Engineer: The target is an SCP domain-containing protein from Ancylostoma.

Target sequence: MHNYYRVLLRLSHRKLLASGWAKDPKSKGGYATTAKQMLELNYDWCSGGTSGATKTYDLIKGCPQDNPKATSGYSLNFLRIQNYTVSEQDALEHAIKTWWGQLETTDLGSDTMFNGDPGISSFANMAFDQAEKVACAVKTCTVQGQTLIACQYSPGITNGNKIYEKGDVCSGCNKLTPSRKCSNPRGLCLNP

Starting binder: DDEFFDKKTILAFMKIELKELFKEAKDMMKYMKKNGPTEKDYEKLKILIYDLYEVKQAYKKIKN

The two are predicted to dock like this:
């Protein structure tokens, strides 16, 4: 069940970013530079025991008043919508567009260095080239009048990491440990 | 195990992927028609179409 979904749940934004097709209006060419070793991202489904999906839902299931903190070793994107009538589909769509959309308003800088800037942190969590897994959850909080959305990525980016290593698409995949093959079409370093 | 299965959220995620891929493919084809395609433009369109097909196939399998 979960291996099949790992390949097909790649965030298409990561492949387009790695291939040079993520729009970045603040960049000189209008697109972010290519990534040499962007890993494929797989959805972290429940597979027996505690999965990323379970851990992510646990952060928001209680409709917390305070914004949740990331699970240790993960990065967290979180959005609180002051509307409890939004469908799960629309809420998740809005959240993903909002988070990735930070790229449209914030320059990555020449080396893609991440230093915790909240203006780019949500994009950085999604685009981190070392991230391997993603899981998301949506909670309708009727009493609080809110819809909560969380996505977590593992391993999570930390301050001082580059968001991704610049370079020719997939040129770094076979230098990773373990070595990885490039996707077809070229964009992502596949799971070994 | 089964109580943590979030089929609804994953299908929602896949629908978002399909909408974005389809919009970008359509925009790319419009751009190429106006400006004439380059080899690099063709590479982008190939990526979009391949991913669109893969996500659509995975969606069908999960929904069933």
């Amino acid at each position: 069940m979960h291996n099949y979904y790992r390949v097909l749940l790649r965030l298409s934004h990561r492949k387009l970013l790695a291939s040079g097709w993520a729009k970045d209006p603040k960049s000189k060419g209008g697109y972010a530079t290519t990534a040499k070793q962007m890993l494929e991202l797989n959805y972290d489904w429940c597979s027996g025991g505690t999965s990323g999906a379970t851990k992510t839902y646990d952060l928001i299931k209680g409709c917390p008043q305070d914004n949740p903190k990331a699970t240790s070793g993960y990065s967290l994107n979180f959005l609180r919508i002051q509307n409890y009538t939004v469908s799960e589909q629309d809420a998740l769509e809005h959240a993903i567009k909002t988070w990735w959309g930070q790229l449209e308003t914030t320059d990555l800088g020449s080396d893609t260095m991440f230093n915790g800037d909240p203006g780019i942190s949500s994009f950085a969590n999604m685009a981190f080239d070392q991230a391997e897994k993603v899981a998301c959850a949506v909670k309708t909080c009727t009493v609080q009048g809110q819809t909560l959305i969380a996505c977590q990525y593992s391993p999570g980016i930390t301050n001082g990491n580059k968001i991704y290593e610049k370079g020719d698409v997939c040129s770094g995949c076979n230098k990773l440990t373990p070595s990885r093959k490039c996707s077809n079409p070229r964009g992502l370093c596949l799971n070994p | 195990d089964d109580e943590f299965f979030d089929k609804k959220t994953i299908l929602a995620f896949m629908k978002i992927e399909l909408k974005e891929l389809f919009k970008e493919a359509k925009d790319m084809m419009k751009y190429m028609k106006k400006n004439g395609p380059t080899e690099k433009d063709y590479e982008k369109l190939k990526i979009l179409i391949y991913d669109l097909y893969e996500v659509k196939q995975a969606y069908k399998k999960i929904k069933n």

Analyst: All structures and outcomes here come from computed predictions, not measurements.

Engineer: Is predicted binding gained or reduced with Leu11Ile in the binder?

Analyst: Neither; it's about unchanged, so the starting design remains the running best. That design has no reliable placement on the target, and the new isoleucine, in the binder's first helix, finds no consistent partner.

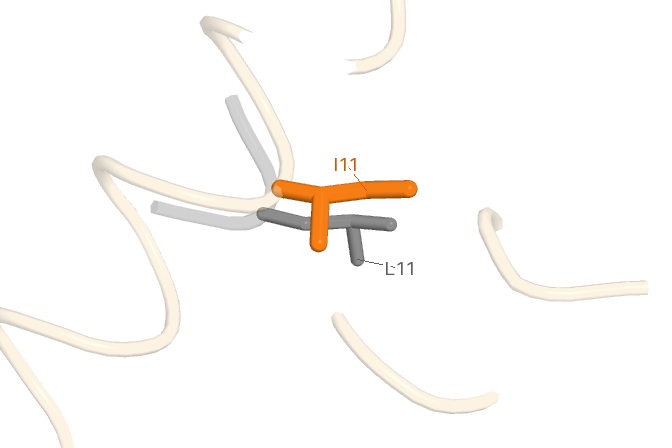
Leu11Ile, with no target residue near enough to draw; close-ups show old side chains in gray, new ones in orange and target residues in blue. Here and below, any dashes link polar atoms that lie close in one sampled model; the text follows the consensus of the predictions, so the two can differ.

Engineer: Tell me whether Phe4Glu with Lys44Val leaves predicted binding better or worse.

Analyst: Neither; it looks about equal, and neither mutation is kept. Position 4 is in the first helix and 44 in the second, but the binder's placement stays uncertain, leaving no contacts to interpret.

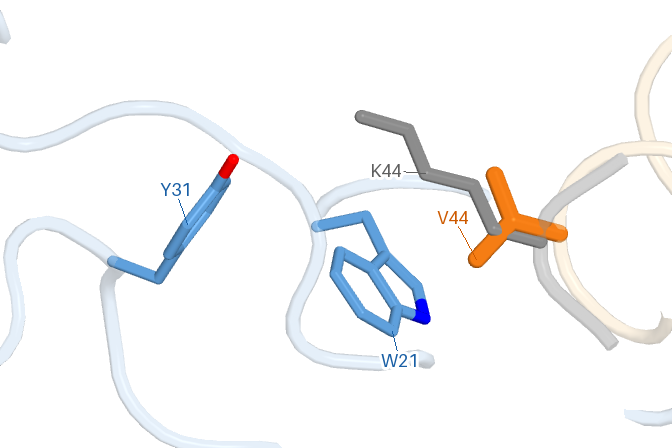
Lys44Val, with target Trp21 and Tyr31.

Engineer: What about Phe5Arg? Is it worth it?

Analyst: Probably, yes. A large gain in binding is predicted, and this becomes the running best. The binder now has a defined position, with its first-helix Arg5 against target Tyr57. Arginine can lie along an aromatic ring while keeping its charged tip available to water or polar partners, which may suit this spot.

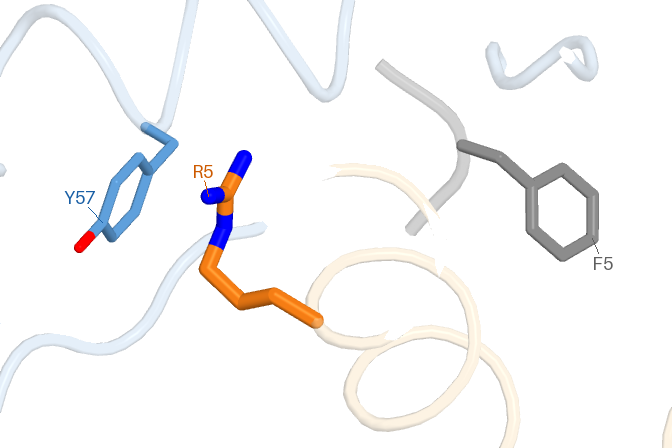
Phe5Arg beside target Tyr57, with the old binder laid onto the new pose.

Engineer: Quick question: are Lys44His and Ile47Tyr together expected to improve binding?

Analyst: No, predicted binding is worse, so both are dropped. In the second helix, His44 rests on target Trp21 as lysine did. Tyr47 keeps isoleucine's contacts with target Lys15 and Pro185, adds Leu16 and Ser19, and hydrogen-bonds to the Lys15 backbone. However, binder Ile16 loses target Gln89, and binder Lys46 loses target Pro185. The bulkier ring may shift the binder, though it isn't tested alone.

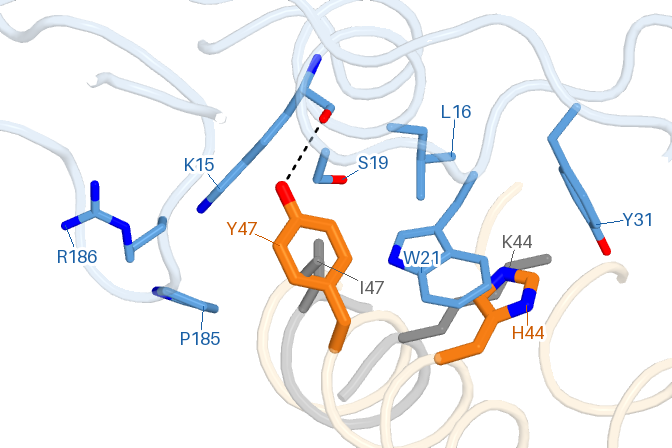
Ile47Tyr and Lys44His, with target residues including Lys15, Leu16, Ser19, Trp21 and Pro185.

Engineer: Does Ile10Val do anything to predicted binding at all?

Analyst: Not really, it's neutral, and Ile10 stays. Both side chains reach from the first helix to target Tyr43 and Trp45, so isoleucine's extra carbon seems dispensable against these rings.

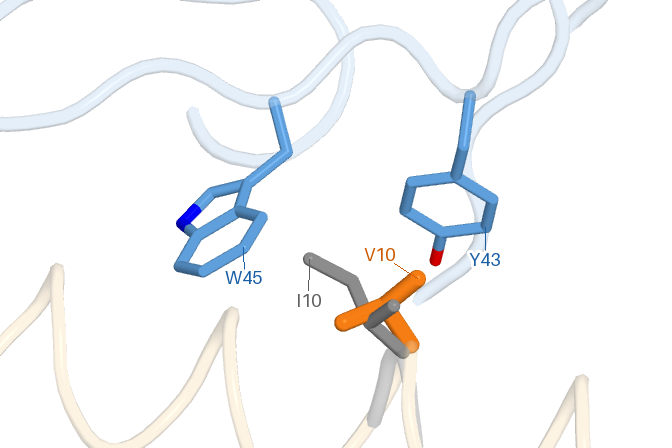
Ile10Val, with target Tyr43 and Trp45.

Engineer: Compare the Arg5Glu variant with the running best: which is predicted to bind more tightly?

Analyst: The running best, by a wide margin, so Arg5 stays. Glutamate gives up the contact with target Tyr57 and puts a negative charge near target Glu88, which also loses its hydrogen bond with binder Thr9. Repulsion between the acids probably adds to the cost of the lost packing.

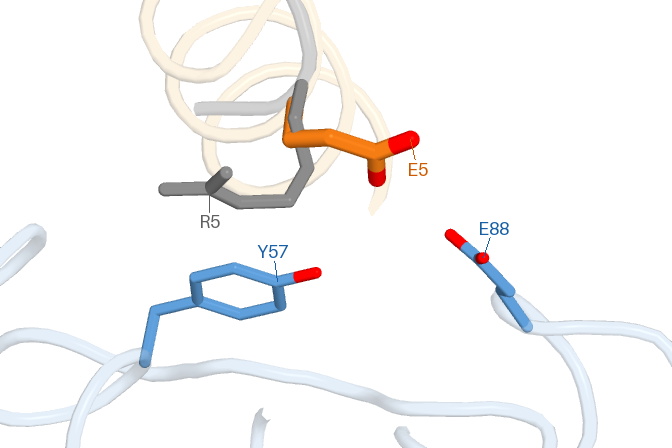
Arg5Glu, with target Tyr57 and Glu88.

Engineer: Is modelled binding gained or reduced with Glu24Trp?

Analyst: Neither; it's essentially unchanged, and the mutation isn't kept. Glu24, in the first helix, only grazes target Leu16, whereas tryptophan lies against both His13 and Leu16. Binder Ala12 gains a backbone hydrogen bond to target Gln89, and binder Glu20 trades its hydrogen bond with target His13 for a salt bridge with Lys97. Binder Ile16 and Lys46 lose target Gln89 and Pro185, respectively, so gains and losses may cancel.

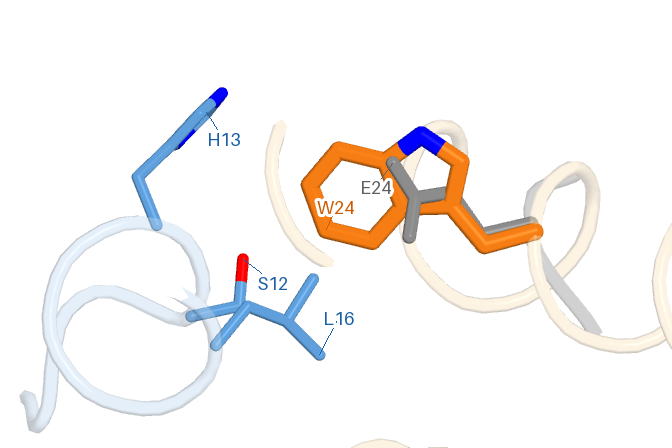
Glu24Trp, with target Ser12, His13 and Leu16.

Engineer: Tell me whether Arg5Ile with Val55Gly leaves predicted binding better or worse.

Analyst: Much worse, and both are discarded. Ile5 still touches target Tyr57, while neither residue at 55 consistently reaches the target. Binder Ala12 gains its backbone bond to target Gln89, but binder Glu3 and Thr9 lose hydrogen bonds to target Ser47 and Glu88, and binder Ile16 leaves Gln89. Isoleucine lacks arginine's reach and charge, and glycine could destabilize the second helix; either might be responsible.

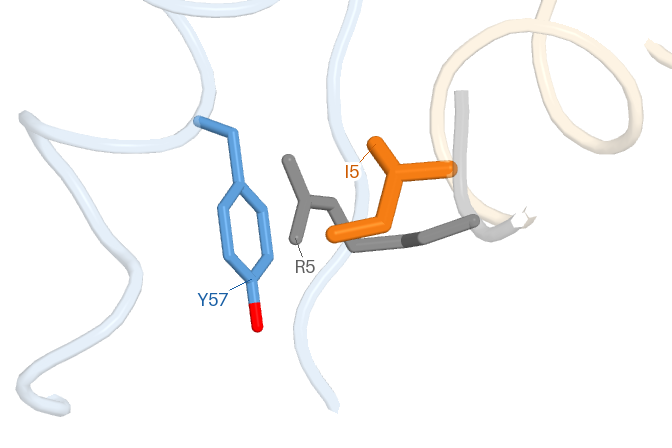
Arg5Ile, with target Tyr57.

Engineer: How about Glu24Arg? Is that worthwhile?

Analyst: Probably not; binding is predicted to fall, so Glu24 stays. Arginine makes fuller contact with target Leu16, and binder Ala12 again bonds to target Gln89. Yet binder Ile16, Lys19 and Glu20 lose their respective contacts with target Gln89, Glu93 and His13. The local gain apparently doesn't cover those losses along the first helix.

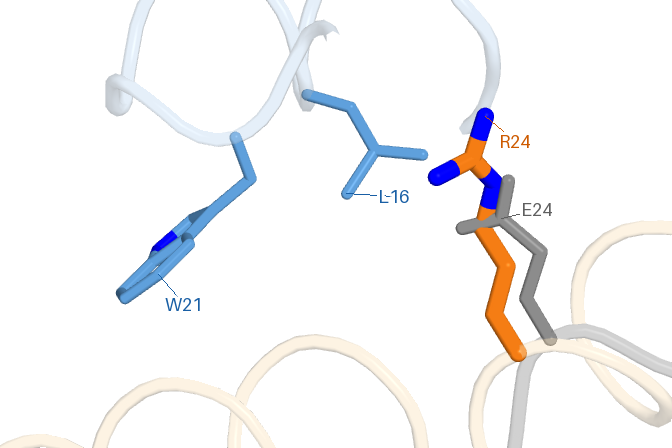
Glu24Arg, with target Leu16 and Trp21.

Engineer: Do Thr9Ile, Ala12Met and Glu17Gln together improve predicted binding?

Analyst: Yes, it goes up, and all three first-helix mutations enter the running best. Ile9 gives up threonine's hydrogen bond to target Glu88, keeps Cys136, and adds Tyr43, Ala137 and Val138. Where alanine touched only target Gln89, Met12 also reaches Glu88 and Leu92, and makes a backbone hydrogen bond to Gln89. Gln17 keeps glutamate's bond to the target's Ser12 backbone and adds one to the Leu8 backbone, losing the Ser12 side chain and Leu11.

Elsewhere, binder Met14 and Ile62 gain target Leu8 and Tyr4, while binder Glu3, Phe13 and Ile16 lose target Ser47, Leu92 and Gln89. Broader hydrophobic packing is a plausible cause, but no single mutation can take the credit.

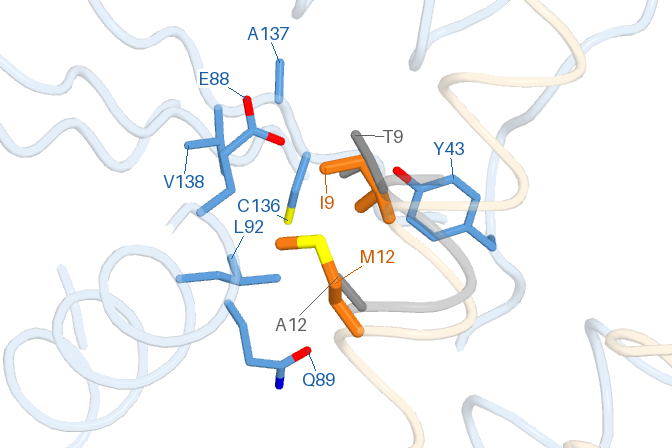
Thr9Ile and Ala12Met, with target Tyr43, Glu88, Gln89, Leu92, Cys136, Ala137 and Val138.

Engineer: Does combining Ile9Leu, Lys44Tyr and Glu54Lys do anything to predicted binding?

Analyst: Yes, it weakens it greatly, and none is kept. Leu9 holds target Cys136 and Ala137 but loses Tyr43 and Val138. Tyr44 touches target Leu16 as well as Trp21. In the second helix, Lys54 loses glutamate's salt bridge with target Arg10 and its contact with Leu11, and binder Ile62 leaves target Tyr4. Leucine's different branching may fit less well, and the lost salt bridge may contribute, but the effects aren't separated.

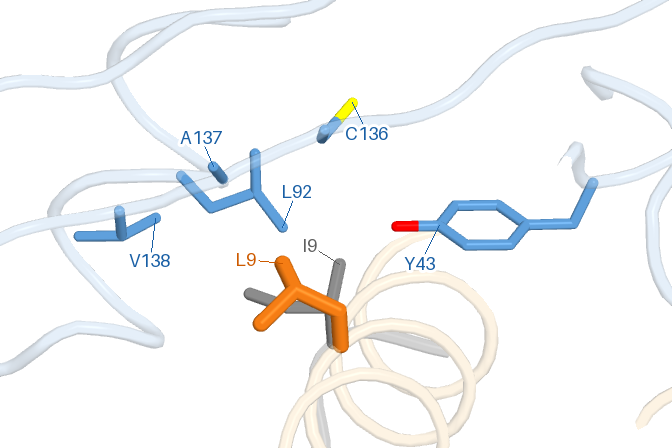
Ile9Leu, with target Tyr43, Leu92, Cys136, Ala137 and Val138.

Engineer: Compare the Phe13Lys variant with the running best: which is expected to bind more tightly?

Analyst: The running best, by far, so lysine is rejected. Phe13, in the first helix, sits against target Tyr43, Ile96 and Cys136. With lysine, the binder can no longer be placed reliably. The likely problem is burying a charge in a hydrophobic pocket, where it would lose its surrounding water.

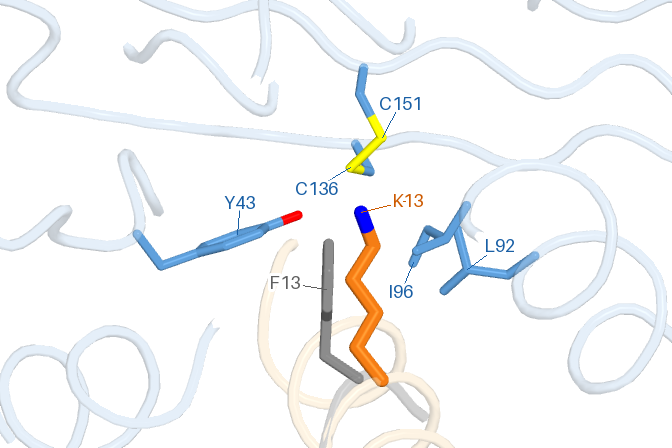
Phe13Lys laid onto the earlier design's pose, with target Tyr43, Leu92, Ile96, Cys136 and Cys151.

Engineer: Is predicted binding gained or reduced with Ile10Val, Glu24Gly and Glu54Arg?

Analyst: Neither; it's about the same, and the running best stands. Val10 keeps target Tyr43 and Trp45 and exchanges Leu8 for Tyr5. Gly24 loses only a glancing contact with target Lys23. Arg54 touches target Val7 instead of Leu11, and replaces the salt bridge to Arg10 with a nearby like charge. Binder Asp6 gains target Tyr43, while binder Ile9 loses target Val138.

The salt bridge therefore looks dispensable here. That casts more suspicion on Ile9Leu in the earlier combination, without proving it responsible.

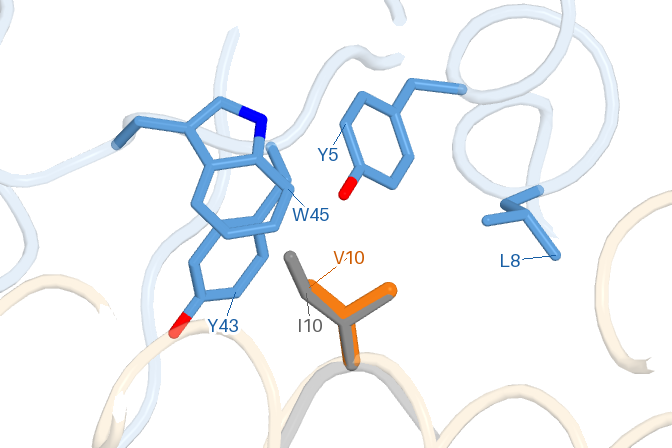
Ile10Val, with target Tyr5, Leu8, Tyr43 and Trp45.

Engineer: Tell me whether Ile62Val leaves modelled binding better or worse.

Analyst: Neither; it looks about equal, so Ile62 stays. Near the end of the second helix, valine meets target Tyr5 where isoleucine met Tyr4, apparently an even trade between neighboring rings.

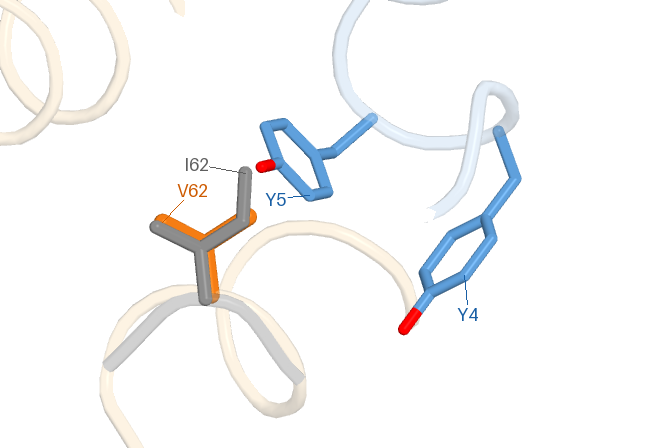
Ile62Val, with target Tyr4 and Tyr5.

Engineer: What about Glu3Tyr with Phe13Leu? Worth it?

Analyst: Probably, yes. A gain in binding is predicted, and this becomes the running best. Early in the first helix, Glu3 had no consistent partner, whereas Tyr3 lies against target Tyr4 and Trp45. Leu13 keeps target Tyr43 and Cys136, loses Ile96, and gains Leu9 and Leu92. Binder Gln17 loses its bond to the target's Leu8 backbone, and binder Ile62 leaves target Tyr4. The benefit could come from the new aromatic contacts, from leucine's fit in the pocket, or from both.

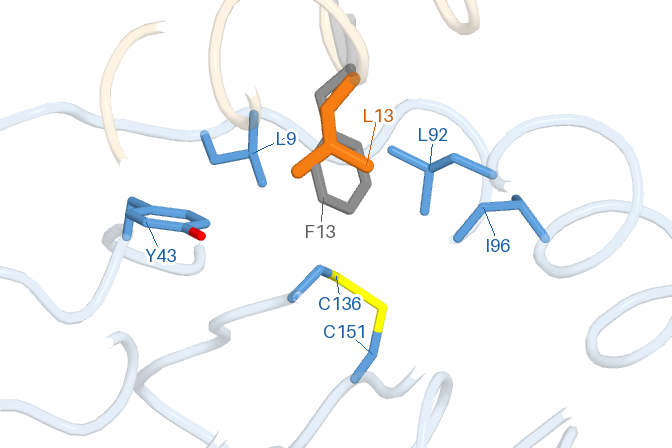
Phe13Leu, with target Leu9, Tyr43, Leu92, Ile96, Cys136 and Cys151.

Engineer: Does Lys44His alone do anything to predicted binding?

Analyst: Not really, it's neutral, and Lys44 stays. Either side chain rests against target Trp21. This suggests that Ile47Tyr caused the loss when the two were paired, although the binder has changed since then.

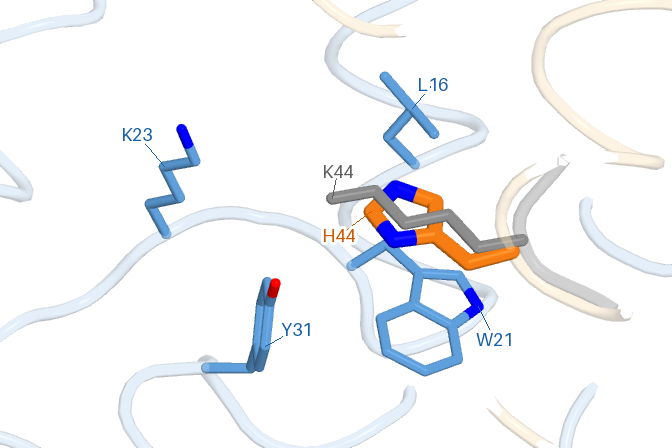
Lys44His, with target Leu16, Trp21, Lys23 and Tyr31.

Engineer: Which design is best overall?

Analyst: The one carrying Glu3Tyr, Phe5Arg, Thr9Ile, Ala12Met, Phe13Leu and Glu17Gln. Its predicted binding is far better than the starting design's, and its interface is modelled with confidence.

Final binder: DDYFRDKKIILMLMKIQLKELFKEAKDMMKYMKKNGPTEKDYEKLKILIYDLYEVKQAYKKIKN

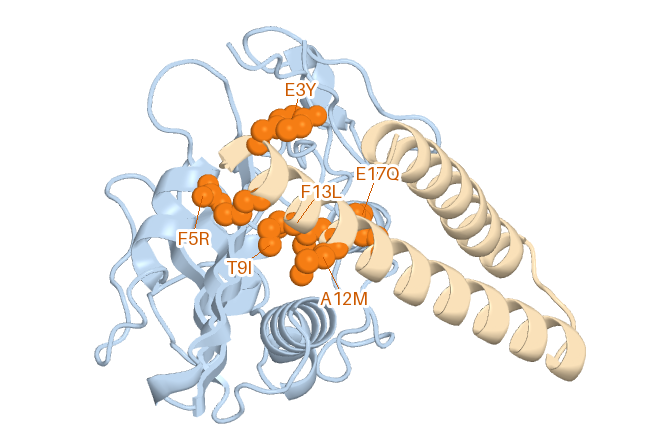
The final complex, with the target pale blue, the binder pale orange and side chains that differ from the start as orange spheres.

Engineer: So what does this target want from a binder?

Analyst: The predictions favor a first helix with a hydrophobic face. Binder Ile9, Ile10, Met12 and Leu13 cover the target surface around Tyr43, Trp45, Leu92 and Cys136, and binder Tyr3 extends that face to target Tyr4. Position 10 also accepts valine, while the choices at 3, 9, 12 and 13 are supported only in combinations. The clearest single preference is arginine at 5, which in the final model lies against target Tyr57 and hydrogen-bonds to Thr54.

Around this core, binder Lys8, Lys19 and Asp51 form salt bridges with target Glu88, Glu93 and Lys15, respectively, though no variant mutates them. On the second helix, binder Ile47 and Tyr50 meet target Pro185, and either lysine or histidine at 44 suits target Trp21.

The predictions argue against an acid at binder position 5, lysine at 13, arginine at 24 and probably a bulky ring at 47. Leucine at 9, isoleucine at 5 and glycine at 55 remain suspect from combined mutations. Extra contact at the edge seems to offer little when it costs contacts elsewhere.